Interviewer: How does a small protein grip a helical surface where greasy side chains lie among acidic and basic ones? That is the problem posed by this ArsR-family transcriptional regulator from Sutterellaceae.

The target sequence, possibly one domain of the protein, is: MAQFPEIYTEQAKIFKAIGHPARLMMVEALLEGPKTVSELTAIVQLEMPTVSRHLNCLKEAQVVKSEKKGNSIIYSVELTCLKNFLHCSRSVVVMKKSKTLL

The starting minibinder is: SKEEVRRLLRELISIAKREGNMKFLIEPLAAYIALEEGKSYQMIMNDLKIHASIAKKDGVEASPEMERVFEEAIELLRRLA

Structure prediction before any mutation:
Amino acid sequence: MAQFPEIYTEQAKIFKAIGHPARLMMVEALLEGPKTVSELTAIVQLEMPTVSRHLNCLKEAQVVKSEKKGNSIIYSVELTCLKNFLHCSRSVVVMKKSKTLL
Amino acid sequence: SKEEVRRLLRELISIAKREGNMKFLIEPLAAYIALEEGKSYQMIMNDLKIHASIAKKDGVEASPEMERVFEEAIELLRRLA
Repeated sequence: MAQFPEIYTEQAKIFKAIGHPARLMMVEALLEGPKTVSELTAIVQLEMPTVSRHLNCLKEAQVVKSEKKGNSIIYSVELTCLKNFLHCSRSVVVMKKSKTLL
Repeated sequence: SKEEVRRLLRELISIAKREGNMKFLIEPLAAYIALEEGKSYQMIMNDLKIHASIAKKDGVEASPEMERVFEEAIELLRRLA
């Protein structure tokens, strides 16, 4: 018998997918607007294979989606409600760290 | 120079506080933290631009003074990057 209800197990996969600095940066960038892998590579300053692997992780958790447009693959945020959570958590971190700098 | 970037970010922080615009305050603070951590100008500029674009799409308004100083900061970061 599973220890937890399946809904919580599946929900936790979404949080695990965003629980990485590079993937958080990619989601923030995609909230700004749809982007190619090449554009995301320039933003996060990682190698293209690494960015592709992270994007697959996000796509498997249905956080982002992809669409082929000509010879390019365009990524966009599917789970747009994350915007509020990311802003809230970012604000907590920034305010805490600013107390030691300002 | 790094000191010029610091000055512009402190100016943005000051403007946001005077105007009571706490929604905009987070981003120049985040950039200031990143600058003091030694992050690249390119990374700081990218982060500032992304979050400003998100805020604008959410209907968050910036004063003309804030916009002028923000654009000055972005241009300086672009030249240094």

Designer: It has to cover the nonpolar patches without burying charges that lack partners. Every structure here is predicted, and every verdict on binding is computed from those structures rather than measured.

At the start, the binder's second helix lies along the target's V94, M95, S98 and L101. Its third helix meets the target's A29, L31 and I43, with the charged E28, E32, K83 and R90 nearby. We compare each mutant with the reference, the best design so far.

Interviewer: What happens with S53→T and K57→H, in the binder's third helix?

Designer: The modelled interaction gets weaker. In the reference, S53 hydrogen-bonds to the target's E32, and K57 to that residue's backbone. Threonine adds a branch, while histidine is shorter than lysine and usually neutral. Either might disturb the fit, but the mutant has no reliable docked structure to inspect.

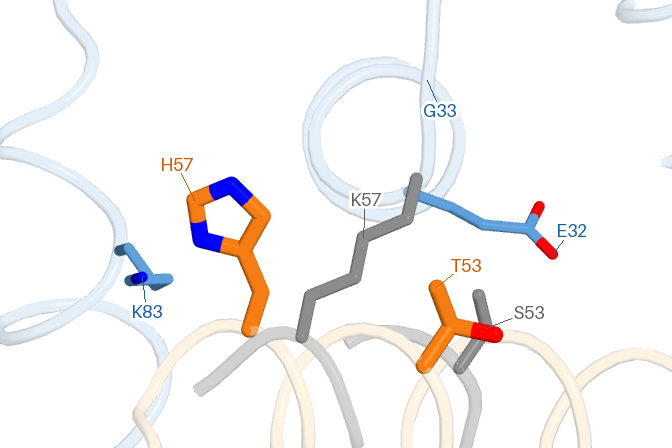
S53→T and K57→H near the target's E32, G33 and K83, with old side chains gray, new ones orange and target residues blue. Here and below, any dashes link polar atoms that lie close in one sampled model; the text goes by what most predictions agree on, which may be fewer bonds.

Interviewer: And K39→Q, in a binder loop?

Designer: This is predicted to strengthen binding, and it becomes the reference. Neither lysine nor glutamine steadily touches the target, so any effect is probably indirect. Elsewhere, binder I33 gains packing on the target's S98 as binder L29 loses it, binder M43 reaches the target's M25, and binder N46 hydrogen-bonds to the backbone of the target's A42.

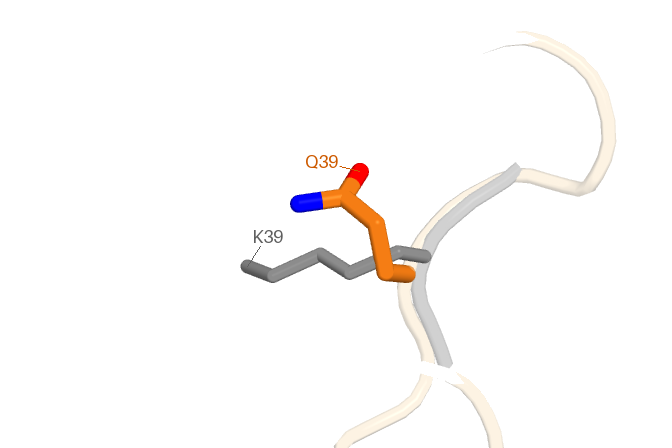
K39→Q, with no target residue near enough to draw.

Interviewer: What about F24→Y with I26→V, in the second helix?

Designer: That mutant is predicted to bind more weakly. Binder I26 rests against the target's S91, V94 and M95, and valine, one carbon smaller, no longer reaches M95. Binder H51 also loses its hydrogen bond to the target's R90. Reduced nonpolar coverage is a plausible cause, though position 24, which makes no steady contact in either form, could contribute.

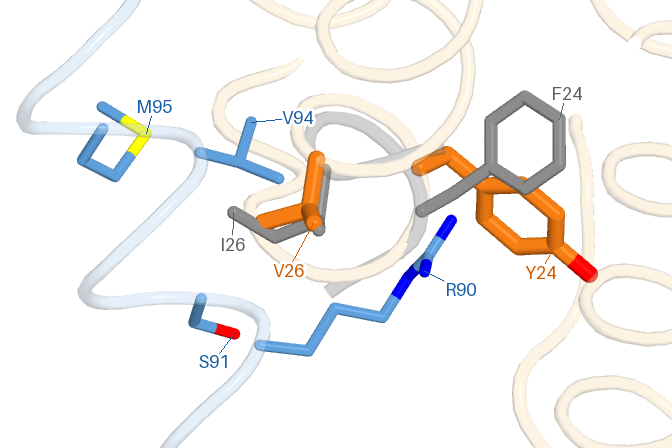
I26→V and F24→Y, with the target's R90, S91, V94 and M95.

Interviewer: How do M43→L and I54→V fare in the third helix?

Designer: Predicted binding is about the same, so the reference stays. Leucine keeps methionine's contact with the target's Q45 and trades M25 for V44. Valine sits against the target's L31 and E32, as isoleucine does. Binder I50 gains packing on that glutamate, while binder K57 loses a salt bridge to it. Together, these modest nonpolar swaps seem tolerated.

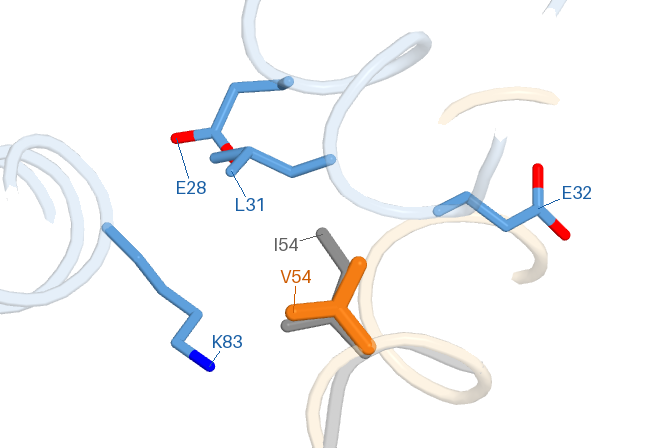
I54→V beside the target's E28, L31, E32 and K83.

Interviewer: Suppose the binder takes I26→N and M43→W.

Designer: The modelled interaction gets far weaker, with no dependable placement on the target. Asparagine puts a polar amide where isoleucine covers the target's V94 and M95. Tryptophan puts a rigid double ring where flexible methionine fits against the target's M25 and Q45. Either could be the cause.

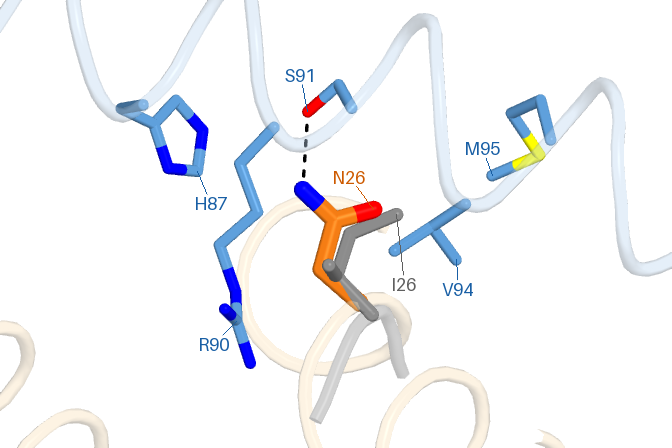
I26→N among the target's H87, R90, S91, V94 and M95.

Interviewer: What do E27→Q in the second helix and H51→N in the third do?

Designer: They are predicted to weaken binding. Binder E27 forms a salt bridge with the target's R90, whereas neutral glutamine only grazes it. Binder H51 packs and hydrogen-bonds against that arginine, but asparagine engages only the target's E28. Binder D47 also ends up near E28, acid against acid, and several contacts elsewhere disappear. I infer that loosening the hold on R90 is costly.

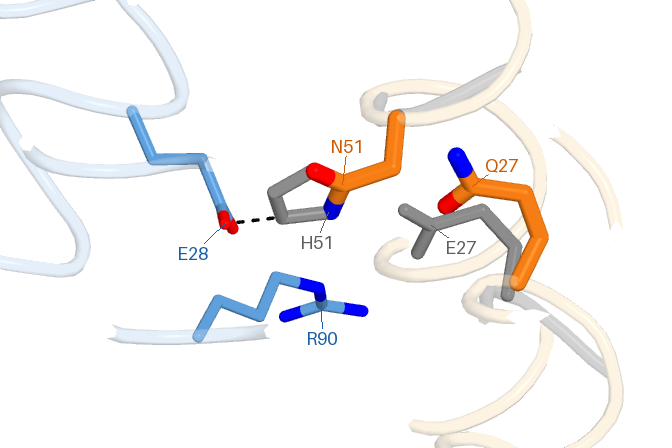
H51→N and E27→Q beside the target's E28 and R90.

Interviewer: And S53→Y with K57→T?

Designer: Predicted binding weakens sharply, and no trustworthy complex emerges. Tyrosine needs much more room than the serine nestled against the target's E32. Threonine lacks the reach and charge for lysine's salt bridge to that glutamate. This recalls the earlier mutant at these positions, though neither separates the two changes.

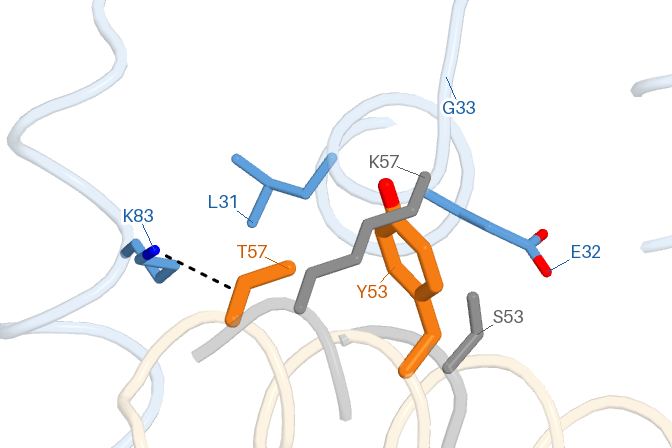
S53→Y and K57→T near the target's L31, E32, G33 and K83.

Interviewer: What comes of reversing a loop charge with E61→K?

Designer: The modelled interaction is essentially unchanged, and the reference stands. Neither side chain keeps a contact with the target, which may be why the charge matters little here.

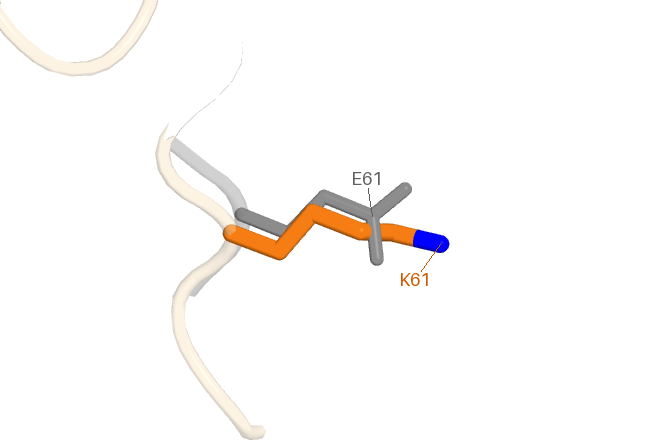
E61→K, with no target residue close enough to show.

Interviewer: How about L29→E in the second helix, together with K57→D?

Designer: The mutant is predicted to bind much more weakly and has no convincing docked arrangement. Binder L29 lies against the target's V94, a poor neighbour for a carboxylate that needs water or a polar partner. Aspartate at 57 turns an attraction to the target's E32 into a likely repulsion. Their separate costs are unknown.

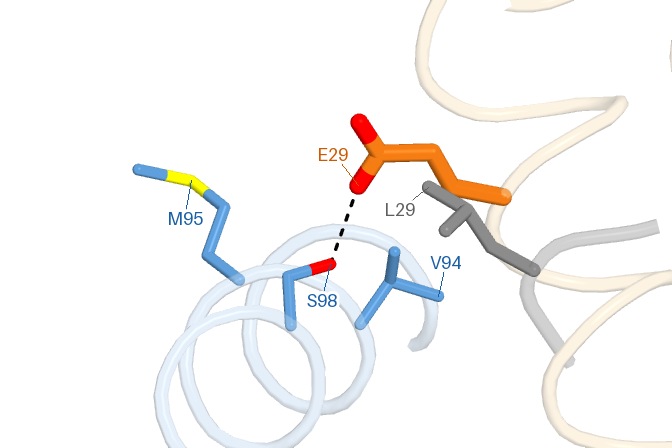
L29→E beside the target's V94, M95 and S98.

Interviewer: Take A34→M in the second helix and V60→I in a loop.

Designer: The modelled interaction gets stronger, and both changes join K39→Q in the reference. Neither position holds a contact with the target before or after, so contacts don't explain the gain. Larger nonpolar side chains might improve the binder's own packing, but that is conjecture.

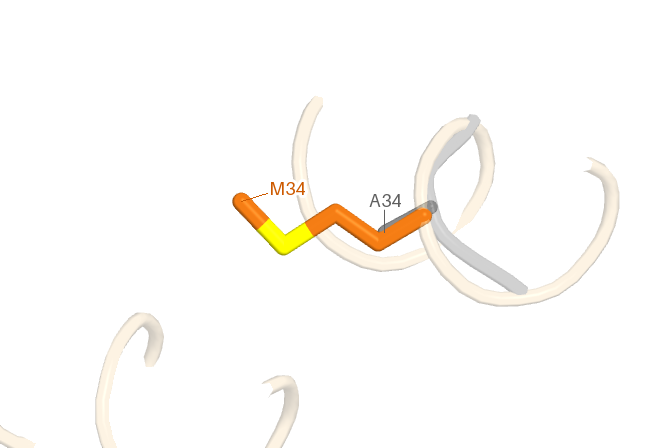
A34→M, with no target residue within drawing range.

Interviewer: What follows from I26→A with I50→Y, the latter in the third helix?

Designer: A large weakening of predicted binding, leaving the binder's position uncertain. Alanine removes most of the side chain that covers the target's S91, V94 and M95. Binder I50 fits against the target's A29 and I43, where a tyrosine ring may be too large. The mutant could be underfilling one patch and overfilling the other.

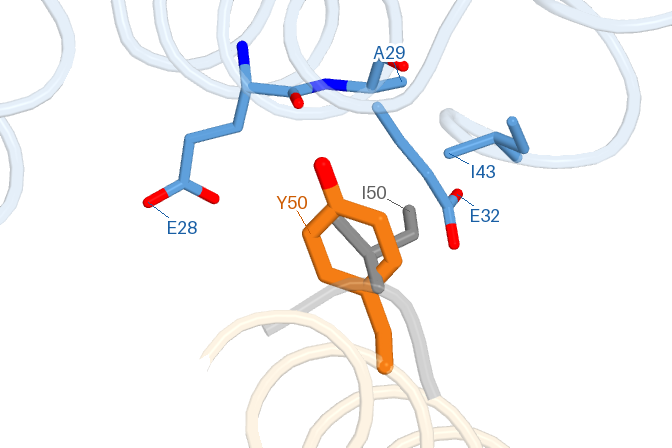
I50→Y near the target's E28, A29, E32 and I43.

Interviewer: And L29→Y with I50→K?

Designer: These are predicted to weaken binding greatly, again without a credible complex. Tyrosine brings a broad ring to leucine's place against the target's V94 and S98. Lysine might seem suited to the target's nearby E28 and E32, but it replaces an isoleucine facing nonpolar A29 and I43. Burying its charge there could be expensive, although the tyrosine may share the blame.

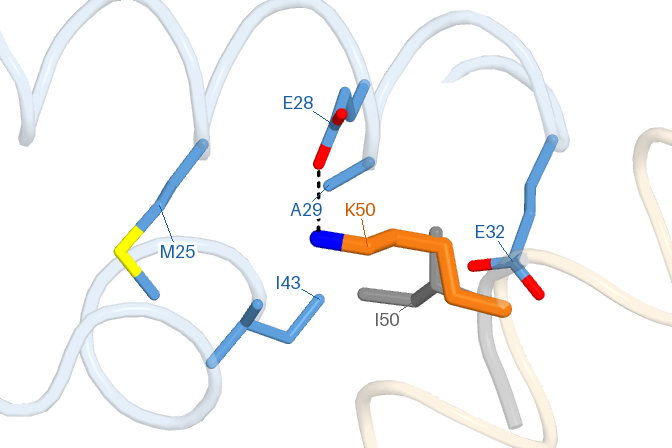
I50→K among the target's M25, E28, A29, E32 and I43.

Interviewer: What does D58→S, in the third helix, do alone?

Designer: Predicted binding holds about level, so we keep the reference. Aspartate forms a salt bridge with the target's K83, which serine hardly reaches. That pairing appears dispensable, perhaps because water can satisfy the lysine instead.

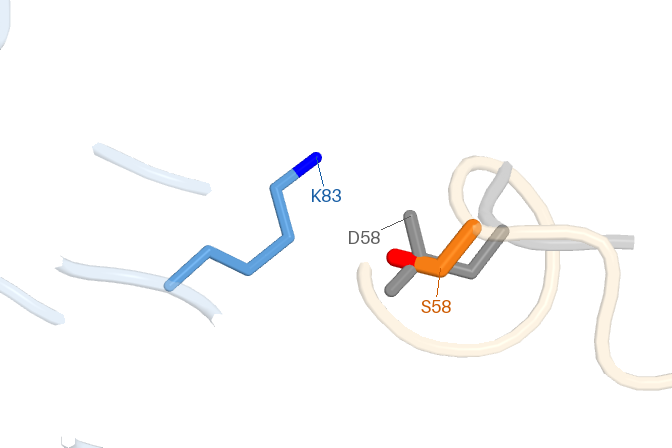
D58→S beside the target's K83.

Interviewer: And D47→W, in the same helix?

Designer: Here the modelled interaction gets much weaker. Tryptophan lies against the target's R90 but cannot reproduce aspartate's salt bridge. Binder H51 stops packing on that arginine, and binder N46 loses a hydrogen bond to the backbone of the target's I43. This single change isolates position 47 as sensitive, though lost charge and added bulk could both matter.

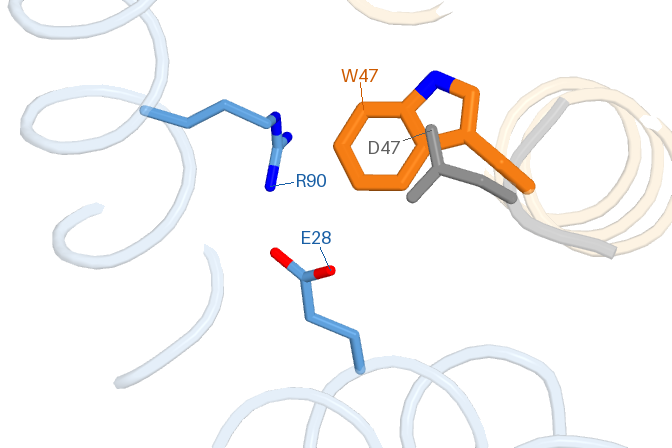
D47→W near the target's E28 and R90.

Interviewer: What about P28→F in the second helix with A55→L in the third?

Designer: This mutant is predicted to bind more tightly and becomes the reference. The old and new side chains all lack steady target contacts, so the reason isn't visible at the interface. Replacing proline may regularize the helix, and larger side chains may fill space within the binder. Neither change can be credited alone.

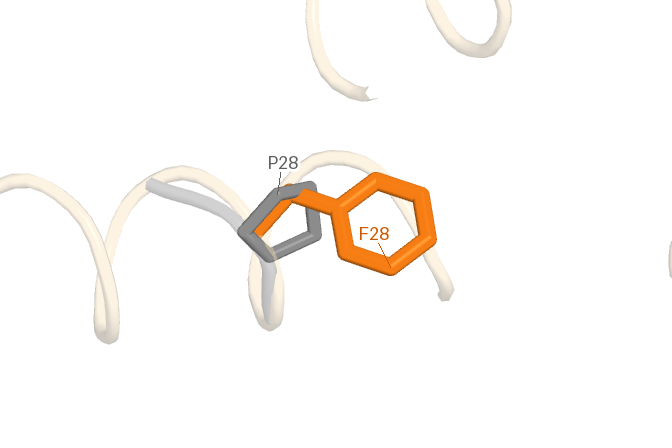
P28→F, with no target residue near enough to appear.

Interviewer: How does the binder respond to D47→Y and I50→Y?

Designer: It is predicted to bind far more weakly. Tyrosine at 47 offers the target's R90 a hydrogen bond in place of a salt bridge. Tyrosine at 50 keeps the target's I43 but loses A29 and E32. Nearby, binder M43 leaves the target's Q45, and binder N46 loses its bond to the I43 backbone. As with tryptophan, a ring at 47 seems a poor substitute for a small acid.

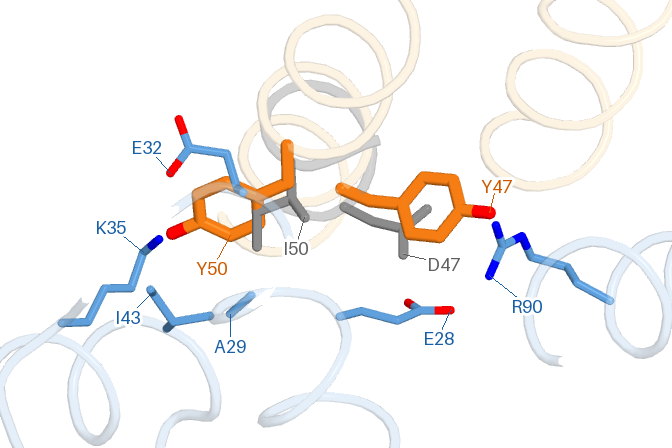
I50→Y and D47→Y near the target's E28, A29, E32, I43 and R90.

Interviewer: And Y32→S in the second helix, with D58→N?

Designer: There is little difference in predicted binding, and the reference is retained. Serine still touches the target's L102, as tyrosine does. Binder I33 shifts from the target's L101 to L102, and binder E37 picks up L101, possibly compensating. Asparagine replaces the salt bridge to the target's K83 with a hydrogen bond, again suggesting that charge at 58 is optional.

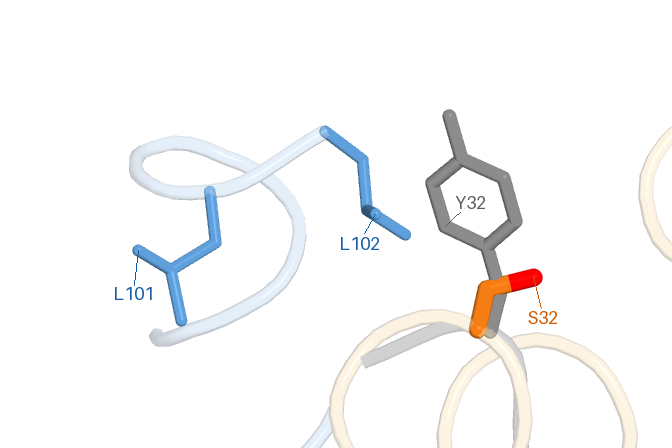
Y32→S beside the target's L101 and L102.

Interviewer: What is the effect of E27→I with H51→Q?

Designer: The modelled interaction weakens greatly. Isoleucine gives up glutamate's salt bridge and has no lasting target contact. Glutamine still lies against the target's R90, but its hydrogen bond goes to the target's E28. Binder I26 gains packing on the target's H87 and R90, evidently without making up the loss. Both mutants at these positions suggest that R90 needs polar partners.

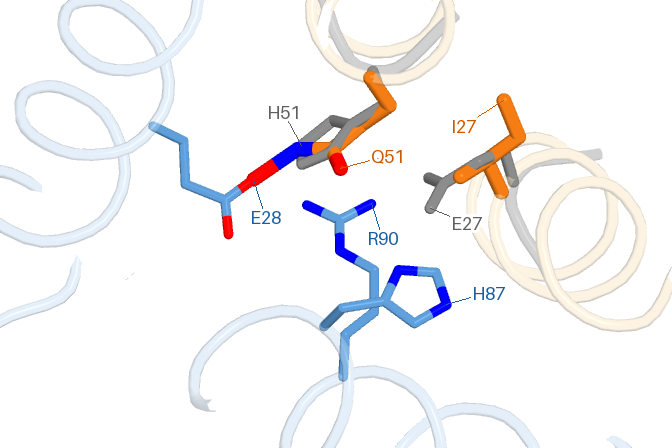
H51→Q and E27→I near the target's E28, H87 and R90.

Interviewer: Which design comes out best overall?

Designer: The one carrying P28→F, A34→M, K39→Q, A55→L and V60→I. It is predicted to bind far more tightly than the start, with a confidently modelled interface, although none of those side chains steadily touches the target.

Its sequence is: SKEEVRRLLRELISIAKREGNMKFLIEFLAAYIMLEEGQSYQMIMNDLKIHASILKKDGIEASPEMERVFEEAIELLRRLA

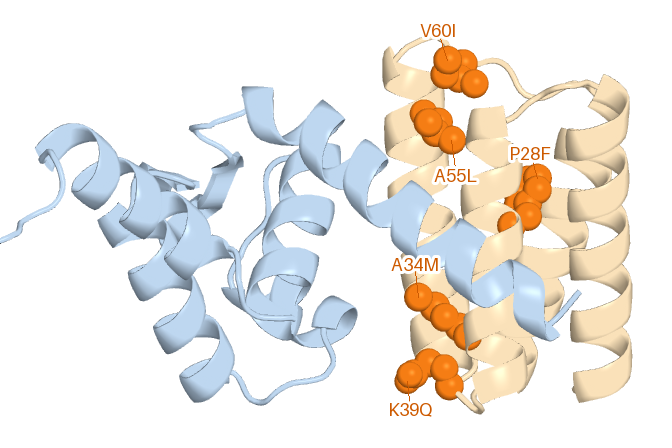
The final complex, with the target pale blue, the binder pale orange and side chains that differ from the start as orange spheres.

Interviewer: So what does this target want from a binder?

Designer: The predictions favor medium-sized aliphatic side chains on its nonpolar patches: binder I26, L29 and I33 around the target's V94, and binder I50 against the target's A29 and I43. They favor acids at binder positions 27 and 47 and histidine at 51 around the target's R90, plus a small serine at 53 and a long, positive lysine at 57 for the target's E32. Much of this rests on paired changes, so individual preferences remain inferences.

They disfavor rings at 47 or 50, charges on the nonpolar patches, and smaller side chains at 26. Binder positions 32, 58 and 61 look more forgiving, as do conservative swaps at 43 and 54. The predicted gains come from preserving the contact residues while changing the loops and helix positions that support them.